The target is a PqqD family protein from Thermaceae, possibly just one domain of it. The site is a hydrophobic strand surface with neighbouring loops and helices, and the binder is an antibody Fv, numbered sequentially along each chain.

Target: MYRAAKGLIETDLGEEMVLLNPLNSQMYSLNRTGRIVWQNLADPRRAEQELTRSYGLAPGQAEADIQRVLEQLLSRNLIEDV

Starting Fv: VH: DVKLVESGGGLVKLGGSLKLSCAASGFTFSDYSMSWVRQTPEKRLELVATIFAVASITYHPDTMKGRFTISRDNAKNTLYLQMSSLKSEDTALYYCARLYLPFTLQLDYWGQGTTLTVSS VL: DVVMTQTPLSLPVSLGDPASISCRSSQSLDEGLFPVNFHWYLQKPGQSPKLLIYKVDNRYSGVPDKFSGSGSGTDFTLKISRVEAEDQGVYFCSQELQSNLTFGGGTKLEIK

Backbone model:
């Protein structure tokens, strides 16, 4: 289970969003897929449902994409494993 | 009309200090992130520093850290660059630039620049 | 830092002819998760740079549709369908990963 790292500043641009880490001044843009995963960190089943609906995927097809997004967010210290 | 006017450039000795200013008008200054970008004599463009509109968070590339400090005074609509321990490679035309979106480095308006020359 | 390499360095073009400028990054700018933050600027003679194309293929406000951007990964291209005298200047590509903005060395376009 994951949550957003504390102190990030979020700006939602619709299809994208931007995260700013004030501690290291690093800025990250998330595409549509990344945005959906980010907005559903507390509920991965909802992220899967939204990706499946948005991209017309077969059941279970979004799981690999979700995992890849989470790994990239974690490696950049944008989320925490709780 | 967006207008950015840099000032404070000049001739400075090696190891010296100088503070650049950029006067902004034609937009709500406090809503925009701002950057200093320099153009070397070889015409290369290099980011010097960024100050984000939110919480006045700053970013300096590693090569600029410790020597250059970006700041802003929103009441005066002015961006600053404090430079110290100046080296010959700091000789350049220094531009003040505005970010197109709050958190992306798409620099949509640039000033005319102010020249810094560091003499040996 | 991500190094941006532009080719050609000098591009003489006949009036009305098309032009193409290439920019290559030292690492992929397309990670699939994040938008490609790659941009083009034009610096006309005696002027400061101006934003032309942002995020690979989006024309900035007021930029004519004769300018188009494309590319992905490490390879990006700016095309001008019909070069006019006012298109002369130095074209710079740029990228930003994690606030680290770097520029290409520039391509000087001039009418021959």
């Amino acid at each position: 289970m994951y949550r957003a790292a504390k102190g990030l500043i979020e700006t939602d641009l619709g299809e994208e969003m931007v995260l700013l880490n004030p501690l290291n001044s690093q800025m990250y843009s998330l595409n549509r897929t990344g945005r959906i995963v980010w907005q559903n960190l507390a509920d991965p089943r909802r992220a899967e449902q939204e990706l499946t609906r948005s991209y017309g995927l077969a059941p279970g097809q979004a799981e690999a994409d979700i995992q890849r997004v989470l790994e990239q967010l974690l490696s950049r210290n944008l989320i925490e494993d709780v | 009309d967006v207008k950015l006017v840099e000032s404070g450039g000049g001739l400075v000795k090696l190891g010296g200090s100088l503070k650049l200013s950029c006067a902004a008008s034609g937009f709500t200054f406090s809503d925009y992130s701002m950057s200093w970008v320099r153009q070397t004599p070889e015409k290369r463009l290099e980011l010097v520093a960024t100050i984000f509109a939110v919480a006045s968070i700053t970013y300096h590339p590693d090569t600029m850290k410790g020597r250059f400090t970006i700041s802003r005074d929103n009441a005066k609509n002015t961006l600053y660059l404090q430079m110290s321990s100046l080296k010959s490679e700091d000789t350049a035309l220094y531009y003040c630039a505005r970010l197109y979106l709050p958190f992306t480095l798409q620099l949509d308006y640039w000033g005319q620049g102010t020249t810094l020359t560091v003499s040996s | 830092d991500v190094v941006m390499t532009q080719t050609p360095l000098s591009l003489p073009v006949s009036l009305g002819d098309p032009a193409s400028i290439s920019c290559r990054s030292s690492q992929s700018l397309d990670e699939g998760l994040f938008p490609v933050n790659f941009h083009w600027y034009l610096q006309k003679p005696g002027q400061s740079p101006k934003l032309l194309i942002y995020k690979v293929d989006n024309r900035y406000s007021g930029v004519p549709d004769k300018f188009s951007g494309s590319g992905s990964g490490t390879d990006f291209t700016l095309k001008i369908s019909r070069v006019e005298a006012e298109d002369q200047g130095v074209y710079f590509c740029s990228q930003e990963l994690q606030s680290n903005l770097t520029f290409g060395g520039g391509t000087k376009l001039e009418i021959k």

Initially, the heavy chain covers the strands around target L20, while CDR-L1 reaches past target N31 toward the helices. Each candidate mutates the parent, the best design so far. All structures and outcomes here are computed, and no affinity has been measured.

## Candidate 1: heavy L105K, light L33V

When heavy L105K and light L33V are introduced into the parent, predicted binding declines. Heavy L105, in CDR-H3, grazes target M27, while light L33, in CDR-L1, packs against target L30, V69 and Q72 and hydrogen-bonds to N31. The mutant has no reliable pose, and neither mutation can be singled out.

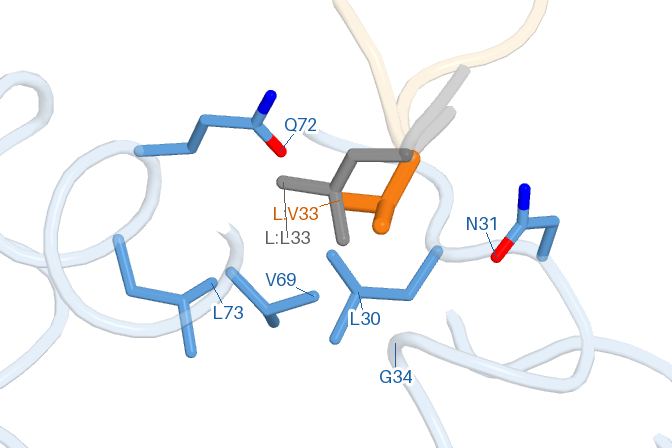
Light L33V near target L30, N31, V69 and Q72, with the old side chain gray, the new one orange and target residues blue. These views use one predicted model apiece and draw its polar contacts as dashes; the text counts only contacts that most of the models share.

## Candidate 2: light P35V, light N37W

Bearing light P35V and N37W in CDR-L1, the Fv is predicted to bind more strongly. Proline 35 only packs, against target E16 and S29 through N31. Valine has the backbone NH that proline lacks, and now forms a backbone hydrogen bond with target S29. Tryptophan lies against target E16 and S29, where asparagine hardly reached S29. Either could explain the gain, and both are carried forward.

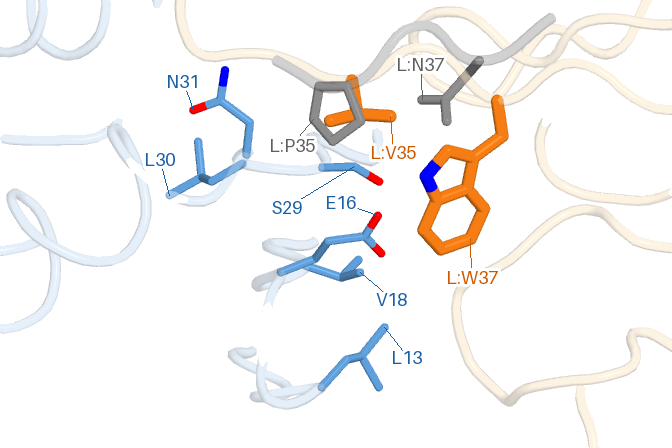
Light P35V and N37W beside target E16, S29 and N31.

## Candidate 3: light L33H, light F34Y

In the light L33H, F34Y variant, the modelled hold on the target is weaker. The parent's light L33 sits against target G34, V69, Q72 and L73, and light F34 against target Y28, L30, R76 and L78. Added polarity may suit this largely greasy patch poorly, though the mutant's pose is too uncertain to tell.

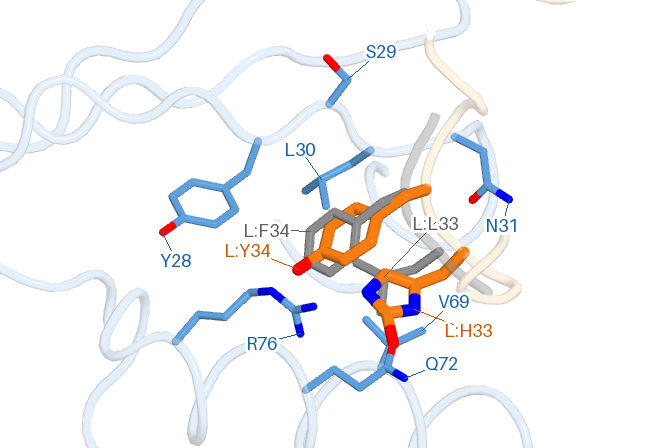
Light L33H and F34Y near target Y28, L30, V69 and R76.

## Candidate 4: light K55Y

When light K55Y enters the parent, predicted binding falls sharply. This CDR-L2 lysine forms a salt bridge with target E16, which neutral tyrosine cannot replace. No dependable pose emerges, but the lost charge pair is a likely cause.

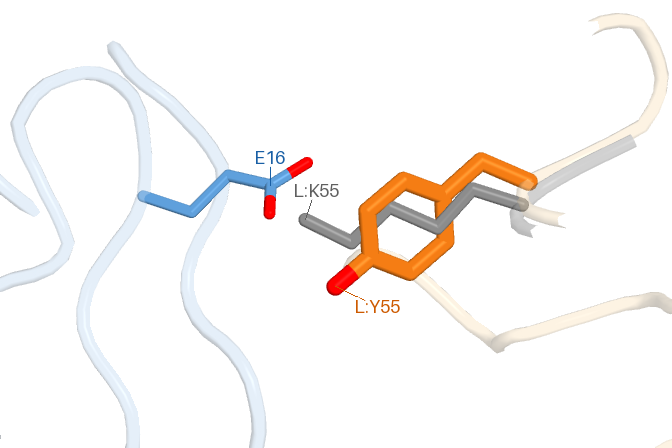
Light K55Y beside target E16.

## Candidate 5: light L33Q, light F34L

Carrying light L33Q and F34L, the Fv is expected to bind far less strongly. Glutamine brings an amide to the spot by target V69, and leucine removes the ring lying against target Y28 and L30. Either might loosen CDR-L1, but the model cannot place this mutant with confidence.

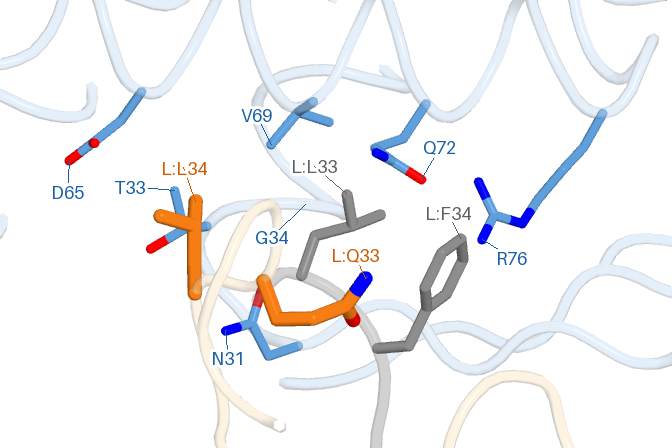
Light L33Q and F34L near target N31, V69, Q72 and R76.

## Candidate 6: heavy F103L, light L33Y

In the heavy F103L, light L33Y variant, the predicted hold is stronger. Light Y33 keeps the backbone bond to target N31, packs against T33, D65, R68, V69 and Q72, and hydrogen-bonds to D65. In CDR-H3, leucine only brushes target T11, V18 and M27, where phenylalanine packed against T11, V18 and L20. The contacts hint at tyrosine as the source of the gain, but neither mutation is tested alone. This becomes the parent.

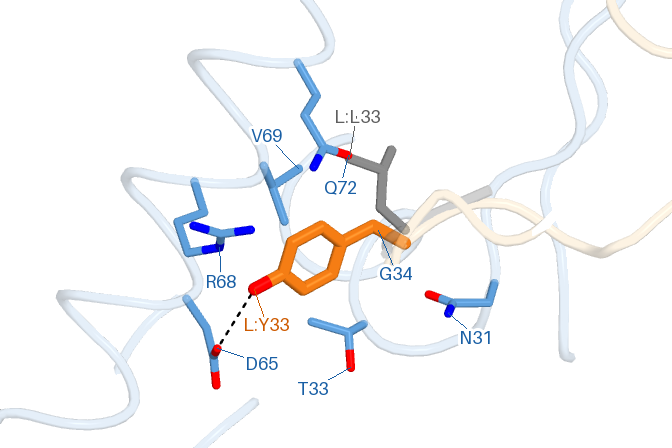
Light L33Y among target N31, D65, R68, V69 and Q72.

## Candidate 7: light Y33V

When light Y33V is made in the parent, predicted binding improves. Valine gives up the bond to target D65 but nestles against N31, T33, G34 and V69, with backbone bonds to N31 and Q72. Neighbouring light F34 gains packing on target L73 and L78, so a compact side chain may let the loop seat better. Valine is kept. Its poorer showing in candidate 1 came with heavy L105K and a different parent.

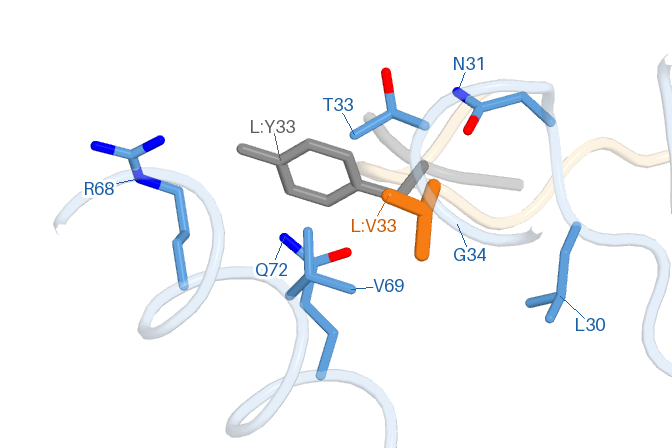
Light Y33V against target N31, T33, G34, V69 and Q72.

## Candidate 8: heavy L105K, heavy Q106E

With heavy L105K and Q106E, the Fv is predicted to bind less strongly. Lysine still packs on target M27, as leucine does, and position 106 makes no lasting contact either way. Heavy L103, however, loses its packing on target V18 and L20. A charge beside this hydrophobic surface may unsettle CDR-H3.

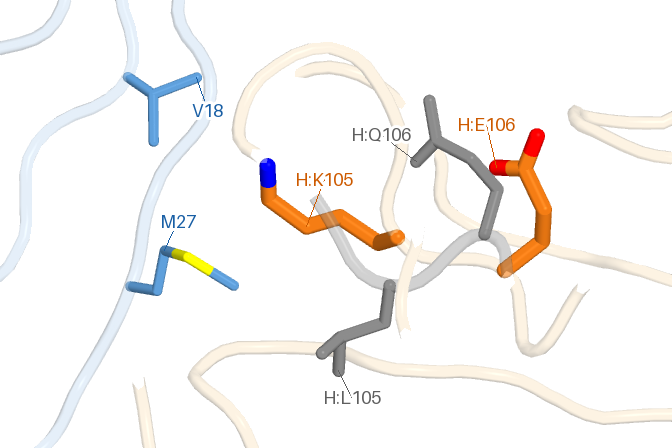
Heavy L105K and Q106E near target V18 and M27.

## Candidate 9: heavy A55D, light Q98E

In the heavy A55D, light Q98E variant, the computed hold is about unchanged. The CDR-H2 aspartate just grazes target I9, where alanine had no steady contact. In CDR-L3, glutamate keeps glutamine's packing on target Q26 and Y28 but drops its hydrogen bond to Y28. The parent stays.

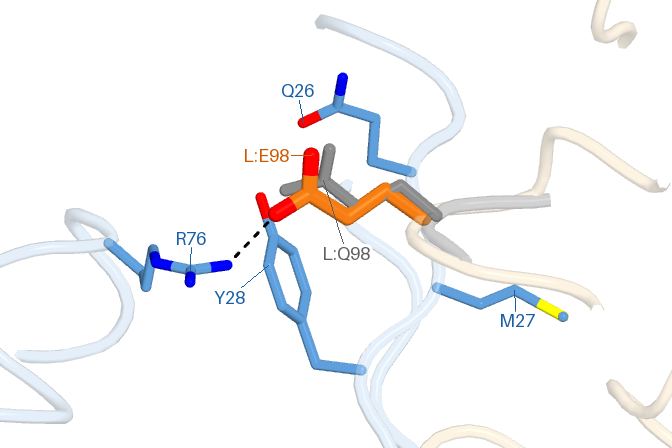
Light Q98E beside target Q26, Y28 and R76.

## Candidate 10: heavy Q106E, light E31D

When heavy Q106E and light E31D are introduced, predicted binding drops steeply. Heavy 106 still makes no steady contact. Light E31 only skims target Q72, whereas aspartate forms a salt bridge with R76 and a backbone bond to R68. Meanwhile, light V33 loses packing on target N31 and T33, so the new bonds may come at the cost of loop fit.

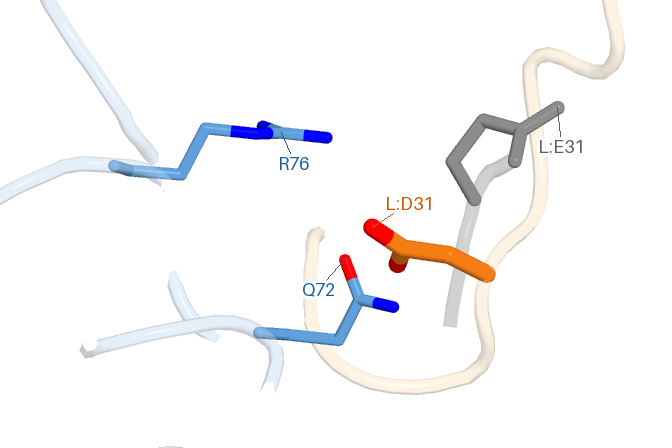
Light E31D near target Q72 and R76.

## Candidate 11: light Q98E

Bearing light Q98E alone, the Fv binds with about the same predicted strength. Glutamate gains a salt bridge to target R76 but loses the hydrogen bond to Y28 and the packing on Q26. This looks like an even trade, and the parent keeps glutamine.

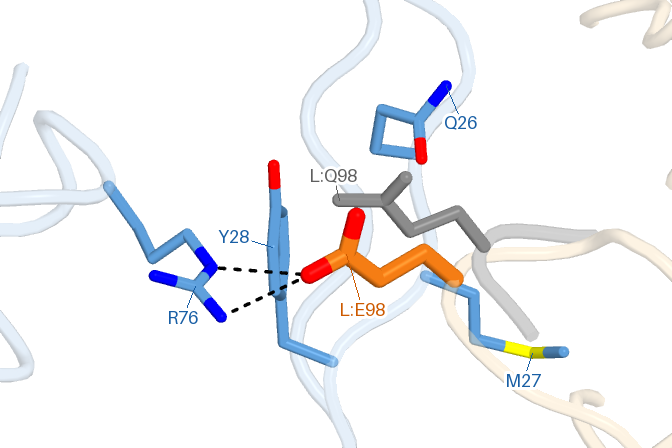
Light Q98E with target Q26, Y28 and R76.

## Candidate 12: heavy L105K, light Q98E

In the heavy L105K, light Q98E variant, the predicted hold is weaker. Light E98 again pairs with target R76. Heavy K105 stays on target M27, but heavy L103 comes off L20. Since Q98E alone is neutral, lysine is the probable liability, consistent with its earlier appearances.

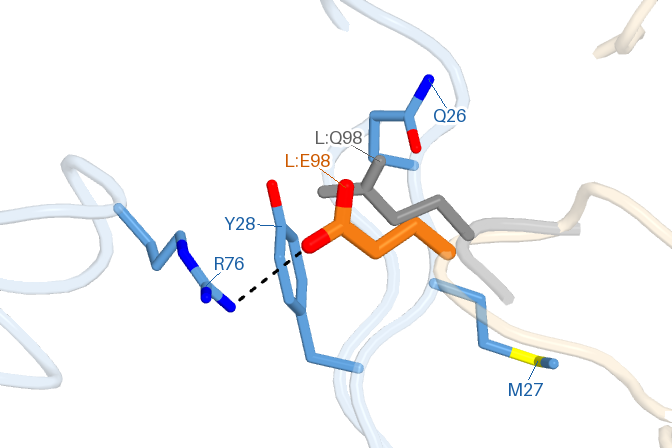
Light Q98E near target Q26, M27, Y28 and R76.

## Candidate 13: light E31D, light Q98E

When light E31D and Q98E are combined, predicted binding declines steeply. Both acids form salt bridges with target R76, while light V33 loses packing on target N31, T33 and G34. With Q98E neutral alone, E31D is the likely cause, as candidate 10 also suggests. The shorter acid may pull CDR-L1 out of position.

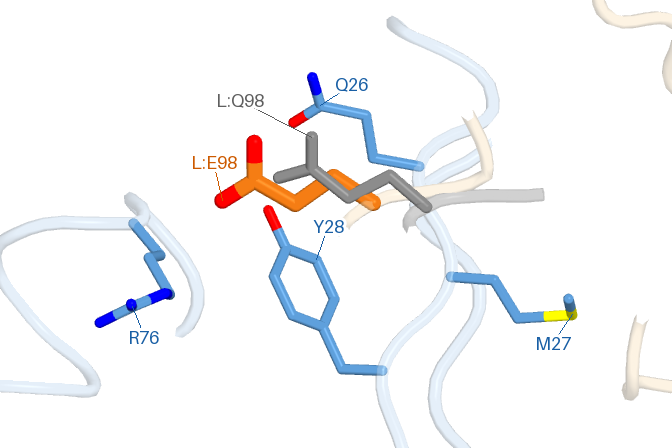
Light Q98E alongside target Y28 and R76.

## Candidate 14: heavy F52W, light K55R

Carrying heavy F52W and light K55R, the Fv is expected to bind less strongly. In CDR-H2, phenylalanine packs on target L20 and M27, but tryptophan keeps only L20. Arginine preserves the salt bridge to target E16. The larger ring may fit poorly, although arginine's effect cannot be separated out.

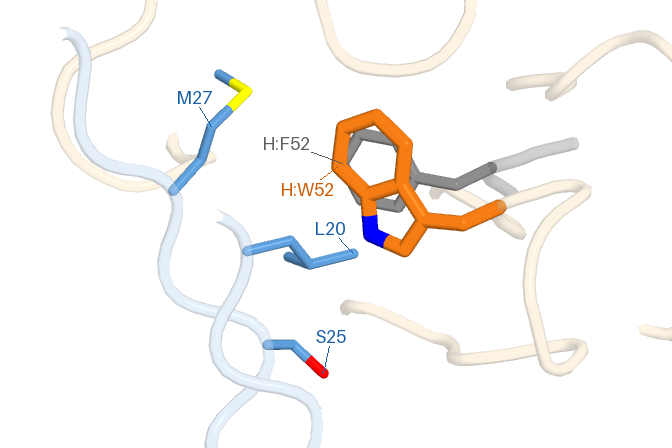
Heavy F52W beside target L20, S25 and M27.

## Candidate 15: heavy S33T, heavy P102Y

In the heavy S33T, P102Y variant, the modelled hold is weaker. Neither original residue, in CDR-H1 and CDR-H3 respectively, steadily touches the target, and tyrosine only brushes target L13. Light G32 loses its backbone bond to target N31, but the contacts offer no clear explanation.

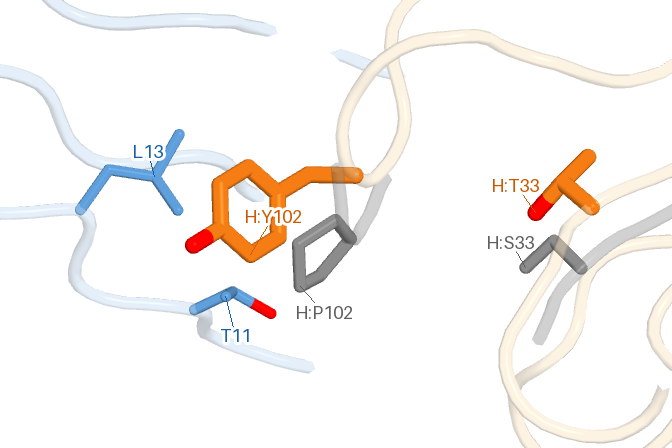
Heavy P102Y and S33T near target T11 and L13.

## Candidate 16: heavy F52A

When heavy F52A is introduced, predicted binding falls sharply. Alanine reaches neither target L20 nor M27. Heavy L103 picks up M27, but apparently cannot replace the ring's hydrophobic cover.

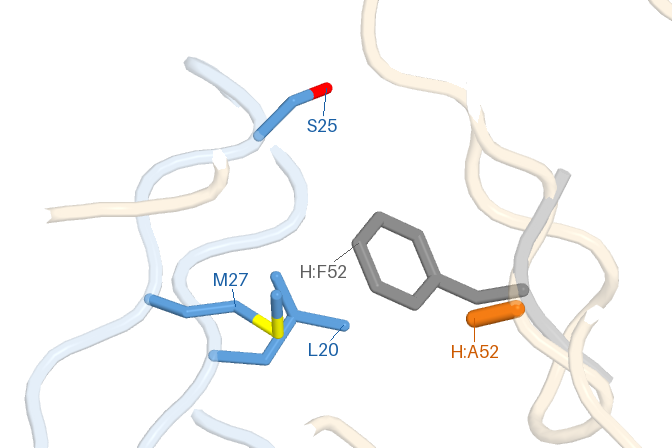
Heavy F52A facing target L20, S25 and M27.

## Candidate 17: heavy I57Y, heavy L105F

Bearing heavy I57Y and L105F, the Fv is predicted to bind much less strongly. Isoleucine packs on target L20, P22 and S25, whereas tyrosine shifts to I9 and P22. Phenylalanine 105 scarcely touches target M27. Heavy F52 also loses target L20, and heavy T58 and Y59 lose S25, suggesting that added bulk at one or both positions displaces CDR-H2.

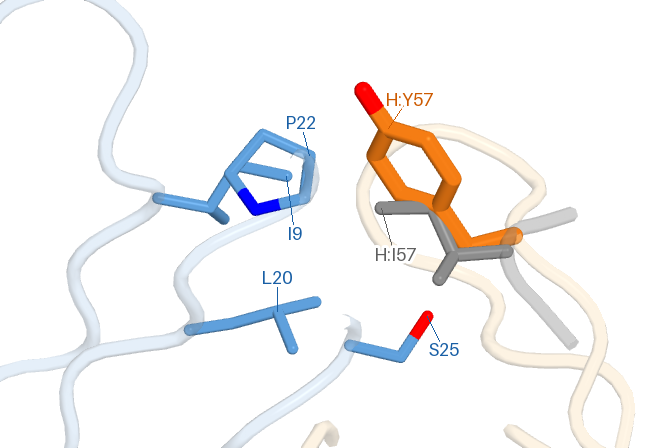
Heavy I57Y near target I9, L20, P22 and S25.

## What the target wants

The best design is candidate 7, which differs from the start by heavy F103L and light L33V, P35V and N37W. Its predicted binding is far better than the starting Fv's, with moderate confidence in the interface.

Final Fv: VH: DVKLVESGGGLVKLGGSLKLSCAASGFTFSDYSMSWVRQTPEKRLELVATIFAVASITYHPDTMKGRFTISRDNAKNTLYLQMSSLKSEDTALYYCARLYLPLTLQLDYWGQGTTLTVSS VL: DVVMTQTPLSLPVSLGDPASISCRSSQSLDEGVFVVWFHWYLQKPGQSPKLLIYKVDNRYSGVPDKFSGSGSGTDFTLKISRVEAEDQGVYFCSQELQSNLTFGGGTKLEIK

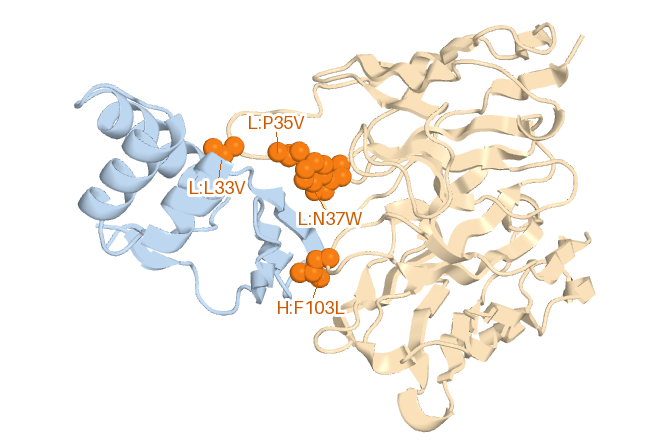
The final complex, with the target pale blue, the binder pale orange and side chains that differ from the start as orange spheres.

The predictions favor closely fitted hydrophobic side chains over target V18, L20 and M27: phenylalanine at heavy 52, with isoleucine at 57 and leucines at 103 and 105.

On the light chain, they favor compact valine at 33 against target G34 and V69, phenylalanine at 34 against Y28, L30 and L73, and the V35/W37 pair along S29. Backbone bonds to target S29 and N31 appear to anchor this loop. Light 55 seems to need a positive charge for target E16, while light 98 accepts glutamine or glutamate.

The predictions argue against alanine at heavy 52, lysine at heavy 105, aspartate at light 31 and tyrosine at light 55. Extra bulk in CDR-H2 also fares poorly, though it appears only in paired mutations. Added salt bridges to target R76 bring no predicted gain, so preserving the packing of CDR-L1 looks like the better priority.